# Designing a minibinder against a DUF2282 domain-containing protein

A phenylalanine at the end of a glycine-rich loop is the landmark of this site. It belongs to our target, a DUF2282 domain-containing protein from Pseudomonadota, and we approach it with a helical minibinder of 90 residues.

Target sequence: MPFLRDTLVALTLVASTIAMASADTLKFEGVAAIAAGAINPPNPVEGCNRAKQDAEQKAVNAGTKGLASWDRLSVDSDCSLSPQGATGVGFFYIFKARGNFIK

Starting binder: MSEAERERIMYILGYALDLVAAGDPEGALRYLLRVVREGDSIDAMYEIFLRQVENFEEARGLFPPDEARELEEAMEILDRILREVIREVR

Predicted complex (target, then binder):
Amino acid sequence: MPFLRDTLVALTLVASTIAMASADTLKFEGVAAIAAGAINPPNPVEGCNRAKQDAEQKAVNAGTKGLASWDRLSVDSDCSLSPQGATGVGFFYIFKARGNFIK
Amino acid sequence: MSEAERERIMYILGYALDLVAAGDPEGALRYLLRVVREGDSIDAMYEIFLRQVENFEEARGLFPPDEARELEEAMEILDRILREVIREVR
């Protein structure tokens, strides 16, 4: 029965790994605005952090236990950035973050 | 209005607002007078500006309060400047 014992050990390790990685979570999206324009572009670290703080506040209000992870919303950041309106230049920019929070 | 025209007007307004926010409202006035003299519509600029004020009011709660106030103050100054440009070209 050596193959059965080896199979059972492998399945146990996989099941344990899956169980640890599959904690119940809720998603919350945070949104923040930063004043910026053609000359003074938005500070991306500041905008992203404010959006994350907004997501965290929503998660606290829903009674969650803590942050598990951030989704990656852009190539270079956890956050996405959009200019206000359709033009790519405006009076302010909107940042979004989306987090997974432990129930 | 074409997409290119709207995009240019947004750049003009954003540049003027940045001058106001940097403490140079006279520079913003000179810039906007030059732009209108060179052929851009002051009426289209003011219409688009008012739309941006509405967009700001809808998004106000997404700003820290100090930042919202500073942007609002800059937009109020730009409003007066745009009204002066309108007066100058009539």
């Amino acid at each position: 029965m050596p193959f059965l014992r080896d199979t059972l050990v492998a399945l146990t390790l996989v099941a344990s790994t899956i169980a640890m990685a599959s904690a119940d979570t809720l998603k919350f999206e945070g949104v923040a605005a930063i004043a910026a324009g053609a000359i003074n572009p938005p500070n991306p670290v500041e905008g992203c952090n404010r959006a994350k703080q907004d997501a965290e506040q929503k998660a606290v209000n829903a009674g969650t236990k803590g942050l598990a992870s951030w989704d990656r919303l852009s190539v270079d950041s956890d956050c996405s950035l959009s200019p206000q309106g359709a033009t790519g230049v405006g009076f302010f920019y909107i940042f979004k973050a989306r987090g997974n929070f432990i129930k | 209005m074409s997409e290119a025209e709207r995009e240019r007007i947004m750049y003009i307004l954003g540049y003027a607002l940045d001058l106001v926010a940097a403490g140079d409202p006279e520079g913003a006035l000179r810039y906007l007078l030059r732009v209108v003299r060179e052929g851009d519509s002051i009426d289209a600029m003011y219409e688009i500006f008012l739309r941006q004020v509405e967009n700001f009011e809808e998004a106000r709660g997404l700003f820290p309060p100090d930042e919202a106030r500073e942007l609002e103050e800059a937009m109020e100054i730009l409003d007066r400047i745009l009204r002066e440009v309108i007066r100058e070209v009539r």

Every structure and every effect on binding described here is inferred by computation, and none has been measured.

That phenylalanine is the target's F91. Next to it, F92 lies in a strand, and nearby the strand V31 to A35 runs into the loop A36 to N40. A target helix supplies E46 and R50. The binder meets this surface with helices 1, 3 and 4 and the loop after helix 3. Each candidate carries substitutions in the binder and is compared with the reference, the best design so far.

## D18M and F56Q

Problem: Where does the candidate with D18M and F56Q stand against the starting design in predicted binding?

Solution: Far behind, and the model finds no reliable bound arrangement. In the reference, D18 on helix 1 hydrogen-bonds to the backbone of target A38 and I39, while F56 on helix 3 grazes target F92. Methionine cannot replace a carboxylate as a partner for backbone amides, and glutamine removes an aromatic ring. Either could be costly, and we cannot separate them. The reference stays.

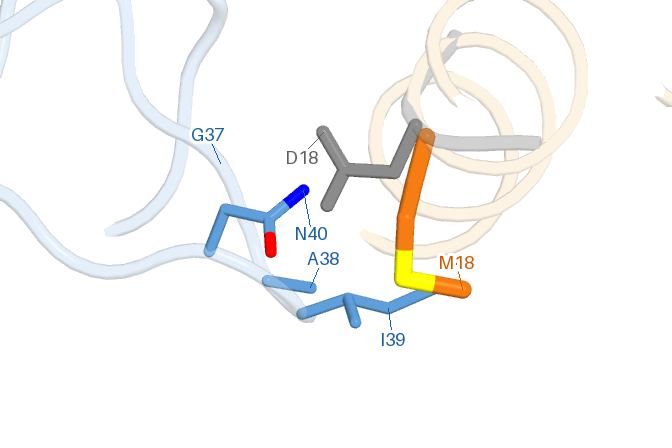
D18M is laid onto the earlier design's pose beside target G37 to N40, with the old side chain gray, the new one orange and the target's residues blue. Dashes in these pictures mark polar contacts in a single prediction; the text counts only contacts that most of the models share.

## R6I and M10Q

Problem: What is the predicted binding outcome of R6I with M10Q?

Solution: No meaningful shift. Both sit on helix 1. R6 has no lasting contact with the target, and I6 only brushes target T87. M10 rests against target G90, whereas Q10 hydrogen-bonds to T87. The new bond may simply offset the lost packing, though the pairing obscures each effect. Neither is kept.

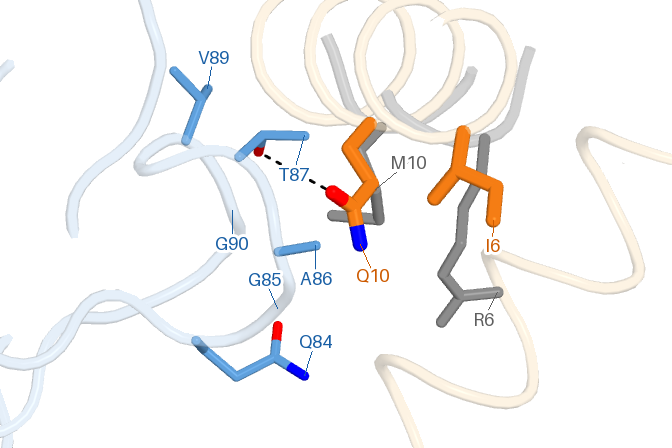
R6I and M10Q are shown by the target loop that includes T87 and G90.

## L71K

Problem: Consider L71K, on helix 4. Is it expected to raise, lower or preserve binding?

Solution: It lowers predicted binding greatly, leaving no trustworthy model of the complex. L71 makes only glancing contact with target A35 and F91, but these are nonpolar neighbours. Lysine probably brings a charge where it is hard to solvate, or disturbs the binder's own packing. We keep leucine.

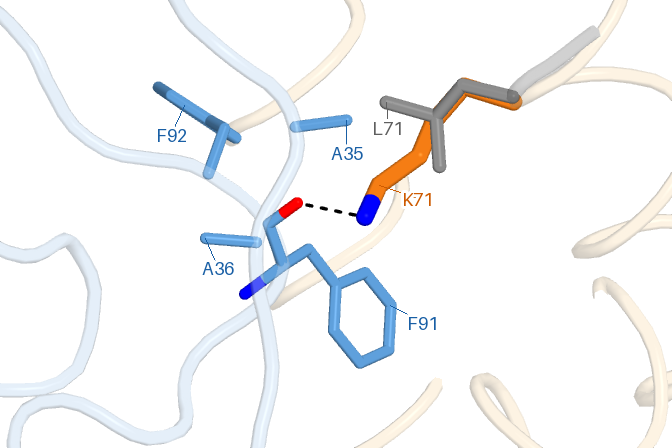
L71K is shown with target A35, A36, F91 and F92.

## Q52N

Problem: In the prediction, does Q52N help or hurt?

Solution: Neither. On helix 3, glutamine and the shorter asparagine both lie against target F91, so either amide seems to serve. Elsewhere, binder D18 gains a hydrogen bond to the backbone of target N40, and binder L19 meets target I39, without an overall benefit. The reference is unchanged.

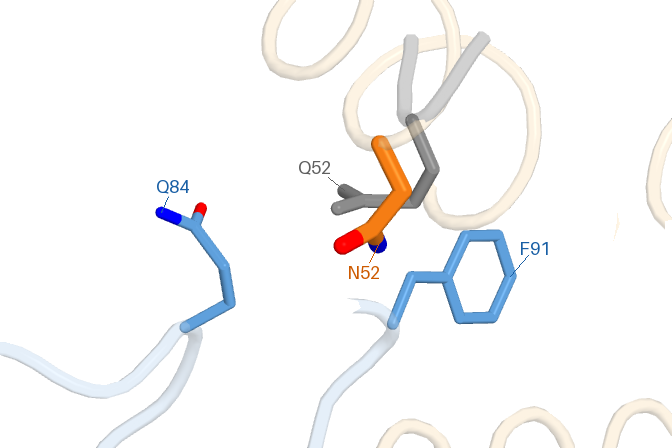
Q52N is shown with target Q84 and F91.

## F56K

Problem: Is the design predicted to be a worse binder after F56K?

Solution: Yes, it is. K56 actually lies more fully against target F92 than F56 does, but binder F63 loses contact with target I34. Perhaps the phenylalanine ring supports the neighbouring binder structure in a way that a flexible, charged chain cannot. F56 stays.

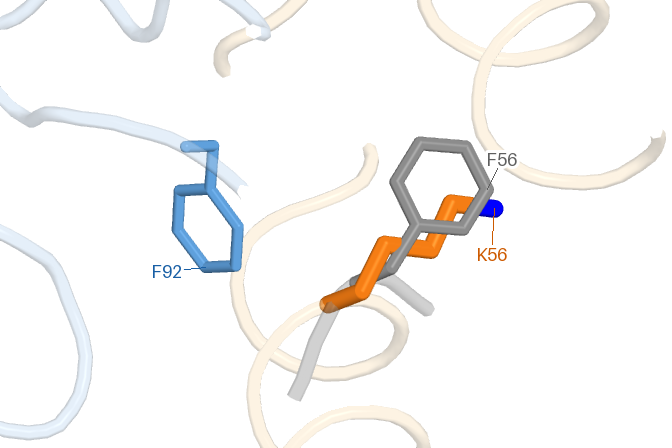
F56K is shown beside target F92.

## E67D

Problem: Does E67D make this a better binder in the model?

Solution: No, it is much the same. On helix 4, either acid forms a salt bridge with target R50 and sits near the like charge of target E46. Shortening the side chain thus keeps both the attraction and the repulsion. Binder D18 adds contact with target N40, including a backbone hydrogen bond, but the candidate is not adopted.

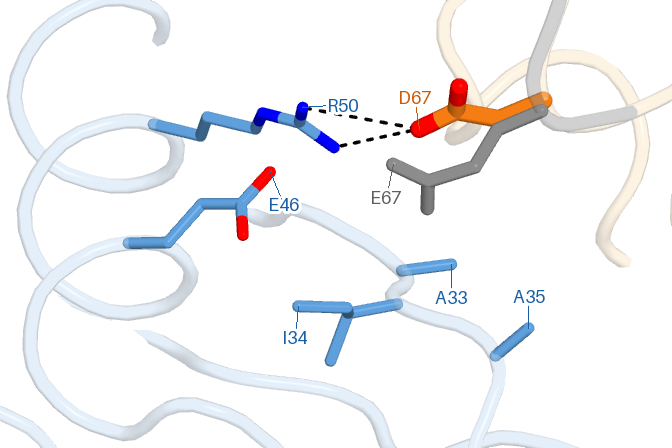
E67D is shown with target E46, R50 and A33 to A35.

## F63W

Problem: Where does F63W place the candidate relative to the reference in computed binding?

Solution: Behind it. In the loop after helix 3, both rings contact target A33, I34, A35 and F92. With tryptophan, however, binder L62 loses its packing against target A33 and the hydrogen bond between their backbones. The larger ring probably eases the loop away from the strand, so F63 remains.

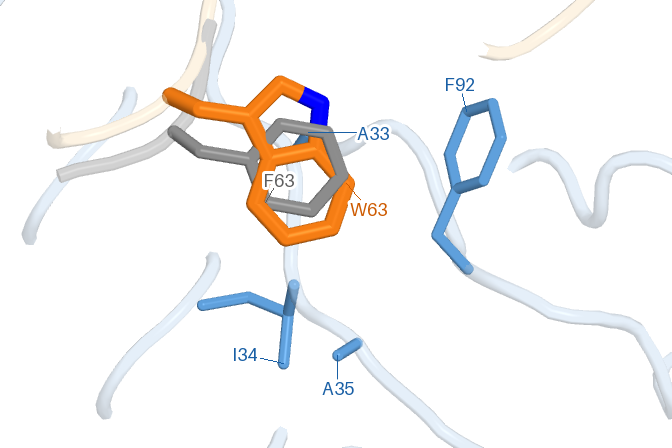
F63W is shown against target A33, I34, A35 and F92.

## F56I

Problem: What binding outcome is predicted for F56I?

Solution: A reduction. I56 lies against target F91 and F92, where F56 merely skims F92, so the contacts do not explain the loss. Since lysine and nonpolar isoleucine both fall short, we can infer that the ring's shape may matter, perhaps within the binder. Phenylalanine is retained.

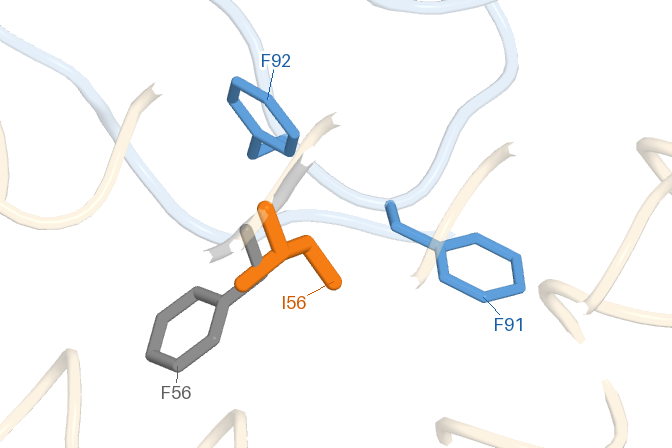
F56I is shown with target F91 and F92.

## M10E

Problem: Now take M10E. Should it raise, lower or preserve modelled binding?

Solution: It raises it. Methionine's contact with target G90 gives way to hydrogen bonds from E10 to the backbone of target A86 and G88. A glycine-rich loop leaves its backbone accessible, and a carboxylate is a good acceptor for backbone amides. That may explain why glutamate brings a gain that neutral glutamine, tested alongside R6I, does not. This candidate becomes the reference.

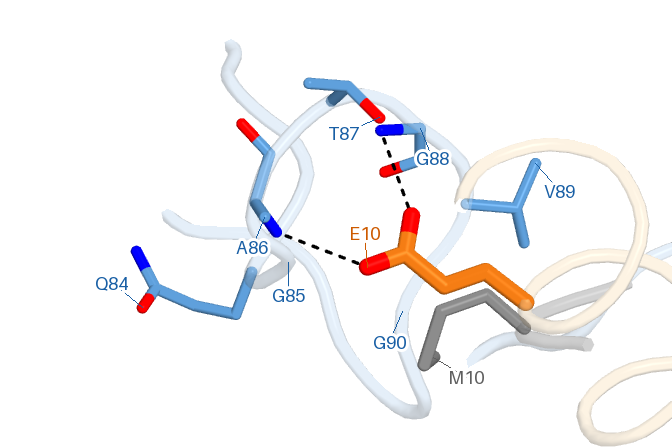
M10E is shown with the target loop from Q84 to G90.

## P64L

Problem: Is P64L expected to help or hurt binding?

Solution: Neither. In the loop before helix 4, proline and leucine both rest against target R50. A nonpolar contact there seems adequate with or without proline's rigidity. The reference keeps P64.

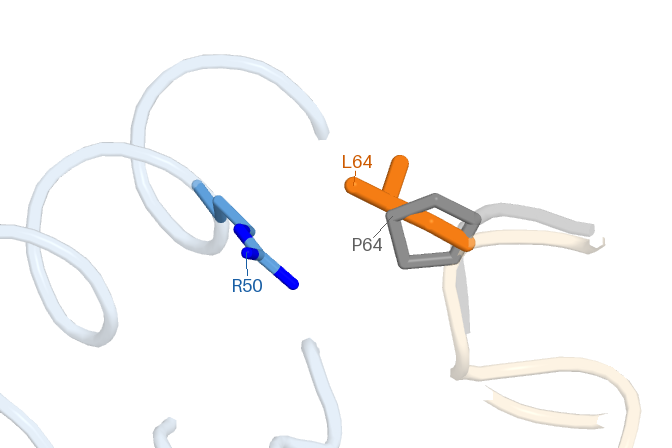
P64L is shown beside target R50.

## E7R and G14S

Problem: After E7R and G14S, is the binder predicted to be worse than the reference?

Solution: No, it is predicted to bind better. On helix 1, R7 settles against target T87, which E7 hardly reaches. G14 has only faint contact with target G37, A38 and F91, while S14 lies against target G90 and hydrogen-bonds to the backbone of A38 and G90. A small hydroxyl seems well suited to bridging these two loops, but the credit belongs to the pair. Both substitutions are carried forward.

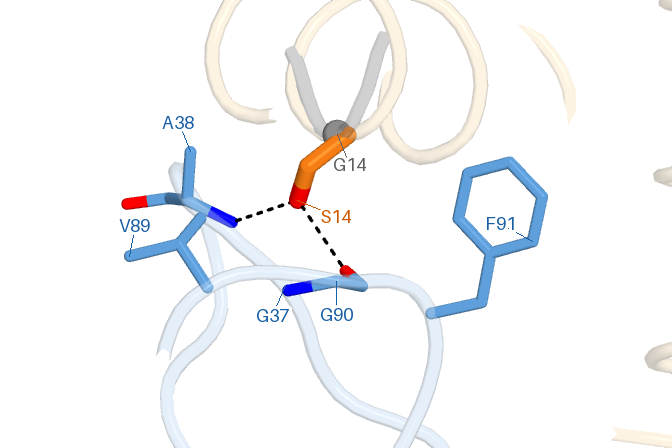
G14S is shown among target G37, A38, V89, G90 and F91.

## L13F and F49W

Problem: Do L13F and F49W together make a better binder, by prediction?

Solution: No, a far worse one. L13 on helix 1 and F49 on helix 3 both press against target F91, yet neither larger replacement holds a stable target contact. Binder N55 also loses target F92, and binder L71 loses target A35 and F92. Added bulk probably distorts the pocket around F91, though we cannot blame either substitution alone. Both are dropped.

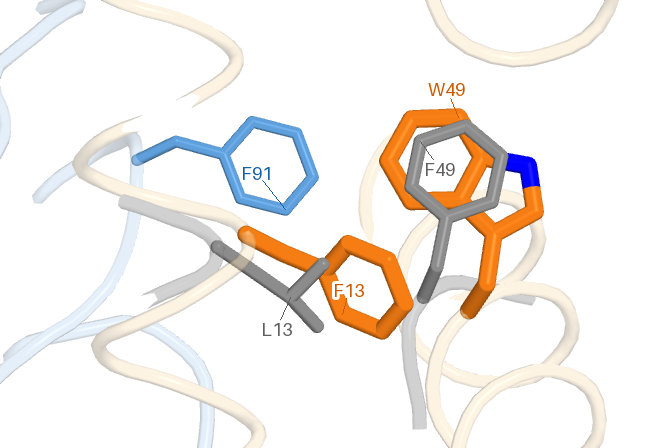
L13F and F49W are shown around target F91.

## A21R

Problem: How does the A21R candidate stand against the reference in expected binding?

Solution: Ahead of it. A21 on helix 1 makes no persistent target contact, while R21 reaches target A35. Binder S14 also gains contact with target V89. No salt bridge appears, so the benefit plausibly comes from arginine's length, which lets it cover a small nonpolar residue. This is the new reference.

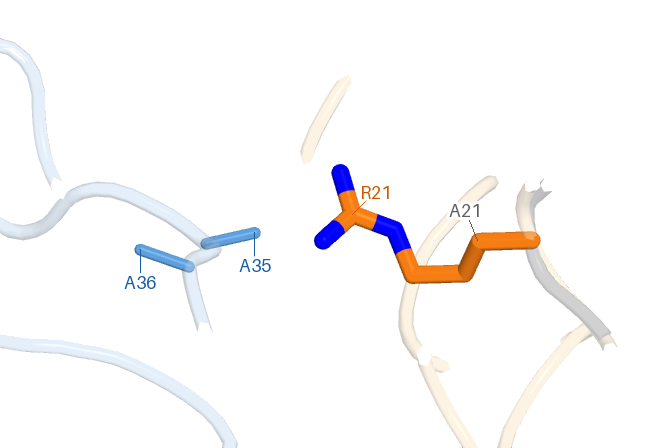
A21R is shown with target A35 and A36.

## R7E and Y11R

Problem: What outcome does the model give for binding with R7E and Y11R?

Solution: A reduction. Position 7 touches target T87 with either side chain. Y11, also on helix 1, covers target A38 and V89, but R11 finds no steady partner. Binder S14 loses V89 too, although binder E10 gains a hydrogen bond to the backbone of target A86. Losing the aromatic cover is a plausible cause, but reversing the charge at position 7 may contribute. We keep R7 and Y11.

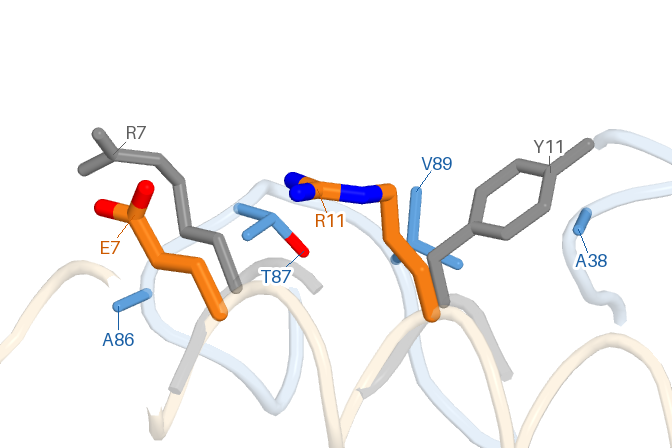
R7E and Y11R are shown with target A38, A86, T87 and V89.

## F63Y

Problem: Consider F63Y. Does the prediction have it raising, lowering or preserving binding?

Solution: Lowering it sharply, with no dependable placement on the target. F63 nestles among target A33, I34, A35 and F92, and tyrosine adds a hydroxyl that needs both room and a polar partner. Taken with the tryptophan result, this suggests a snug, nonpolar recess. The reference stands.

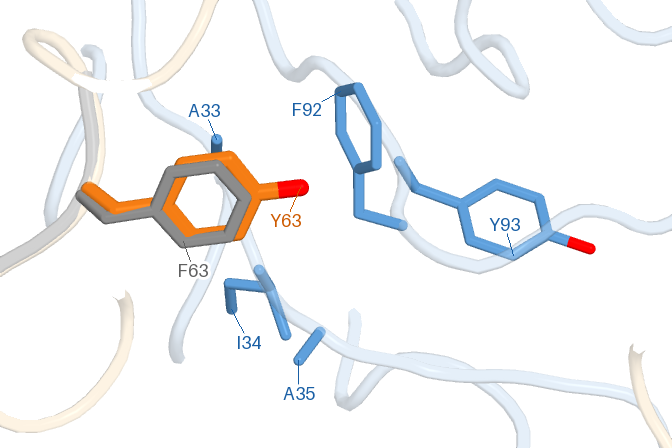
F63Y is laid onto the earlier design's pose beside target A33 to A35, F92 and Y93.

## E10L

Problem: Does E10L help or hurt computed binding?

Solution: It hurts. In the current reference, E10 lies against target A86 and T87 and hydrogen-bonds to T87, including its backbone. Leucine cannot make those bonds and only grazes target V89, while binder S14 loses its own contact with V89. As methionine also trails glutamate, this loop appears to favor a charged acceptor over a nonpolar chain. E10 stays.

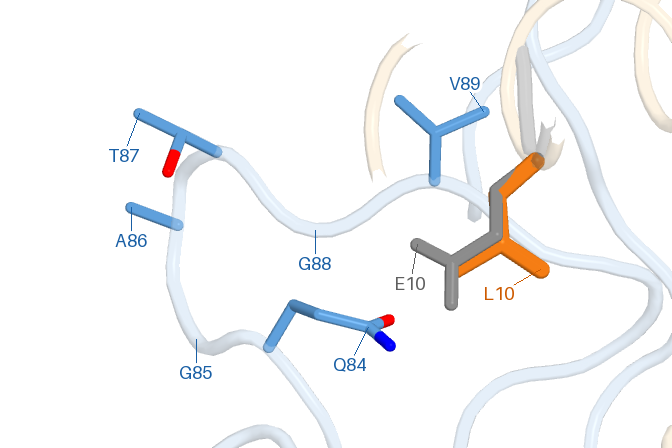
E10L is shown with the target loop from Q84 to V89.

## The final design

The best design overall is the A21R candidate, which carries E7R, M10E, G14S and A21R, all on helix 1. It is predicted to bind far better than the starting design, and its interface is modelled with confidence.

Final binder: MSEAERRRIEYILSYALDLVRAGDPEGALRYLLRVVREGDSIDAMYEIFLRQVENFEEARGLFPPDEARELEEAMEILDRILREVIREVR

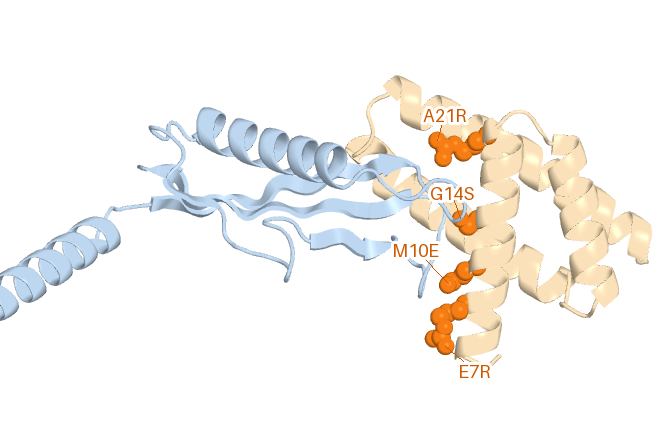
The final complex is shown with the target pale blue, the binder pale orange and the side chains that differ from the start as orange spheres.

## What this target wants from a binder

The predictions favor polar side chains that reach the backbone of the target's loops. On the binder, these are glutamate at position 10 for the loop around target T87, serine at 14 between target A38 and G90, and aspartate at 18 for target A38 to N40. The cases for S14, its companion R7, and D18 rest on paired substitutions. Alongside them, binder Y11 covers target A38 and V89, and a long side chain at 21 reaches target A35.

Around target F91, F92 and the adjoining strand, the predictions favor closely fitted, mainly nonpolar residues: binder L13, L17, F49, F63, L71 and M75, with phenylalanine also at 56 and L62 bonded to the backbone of target A33. Binder positions 52, 64 and 67 accept the alternatives tried, with either acid at 67 pairing with target R50.

The predictions argue against lysine at 56 or 71, isoleucine at 56, a larger or more polar ring at 63, enlarging 13 and 49 together, combining R7E with Y11R, and a nonpolar side chain at 10.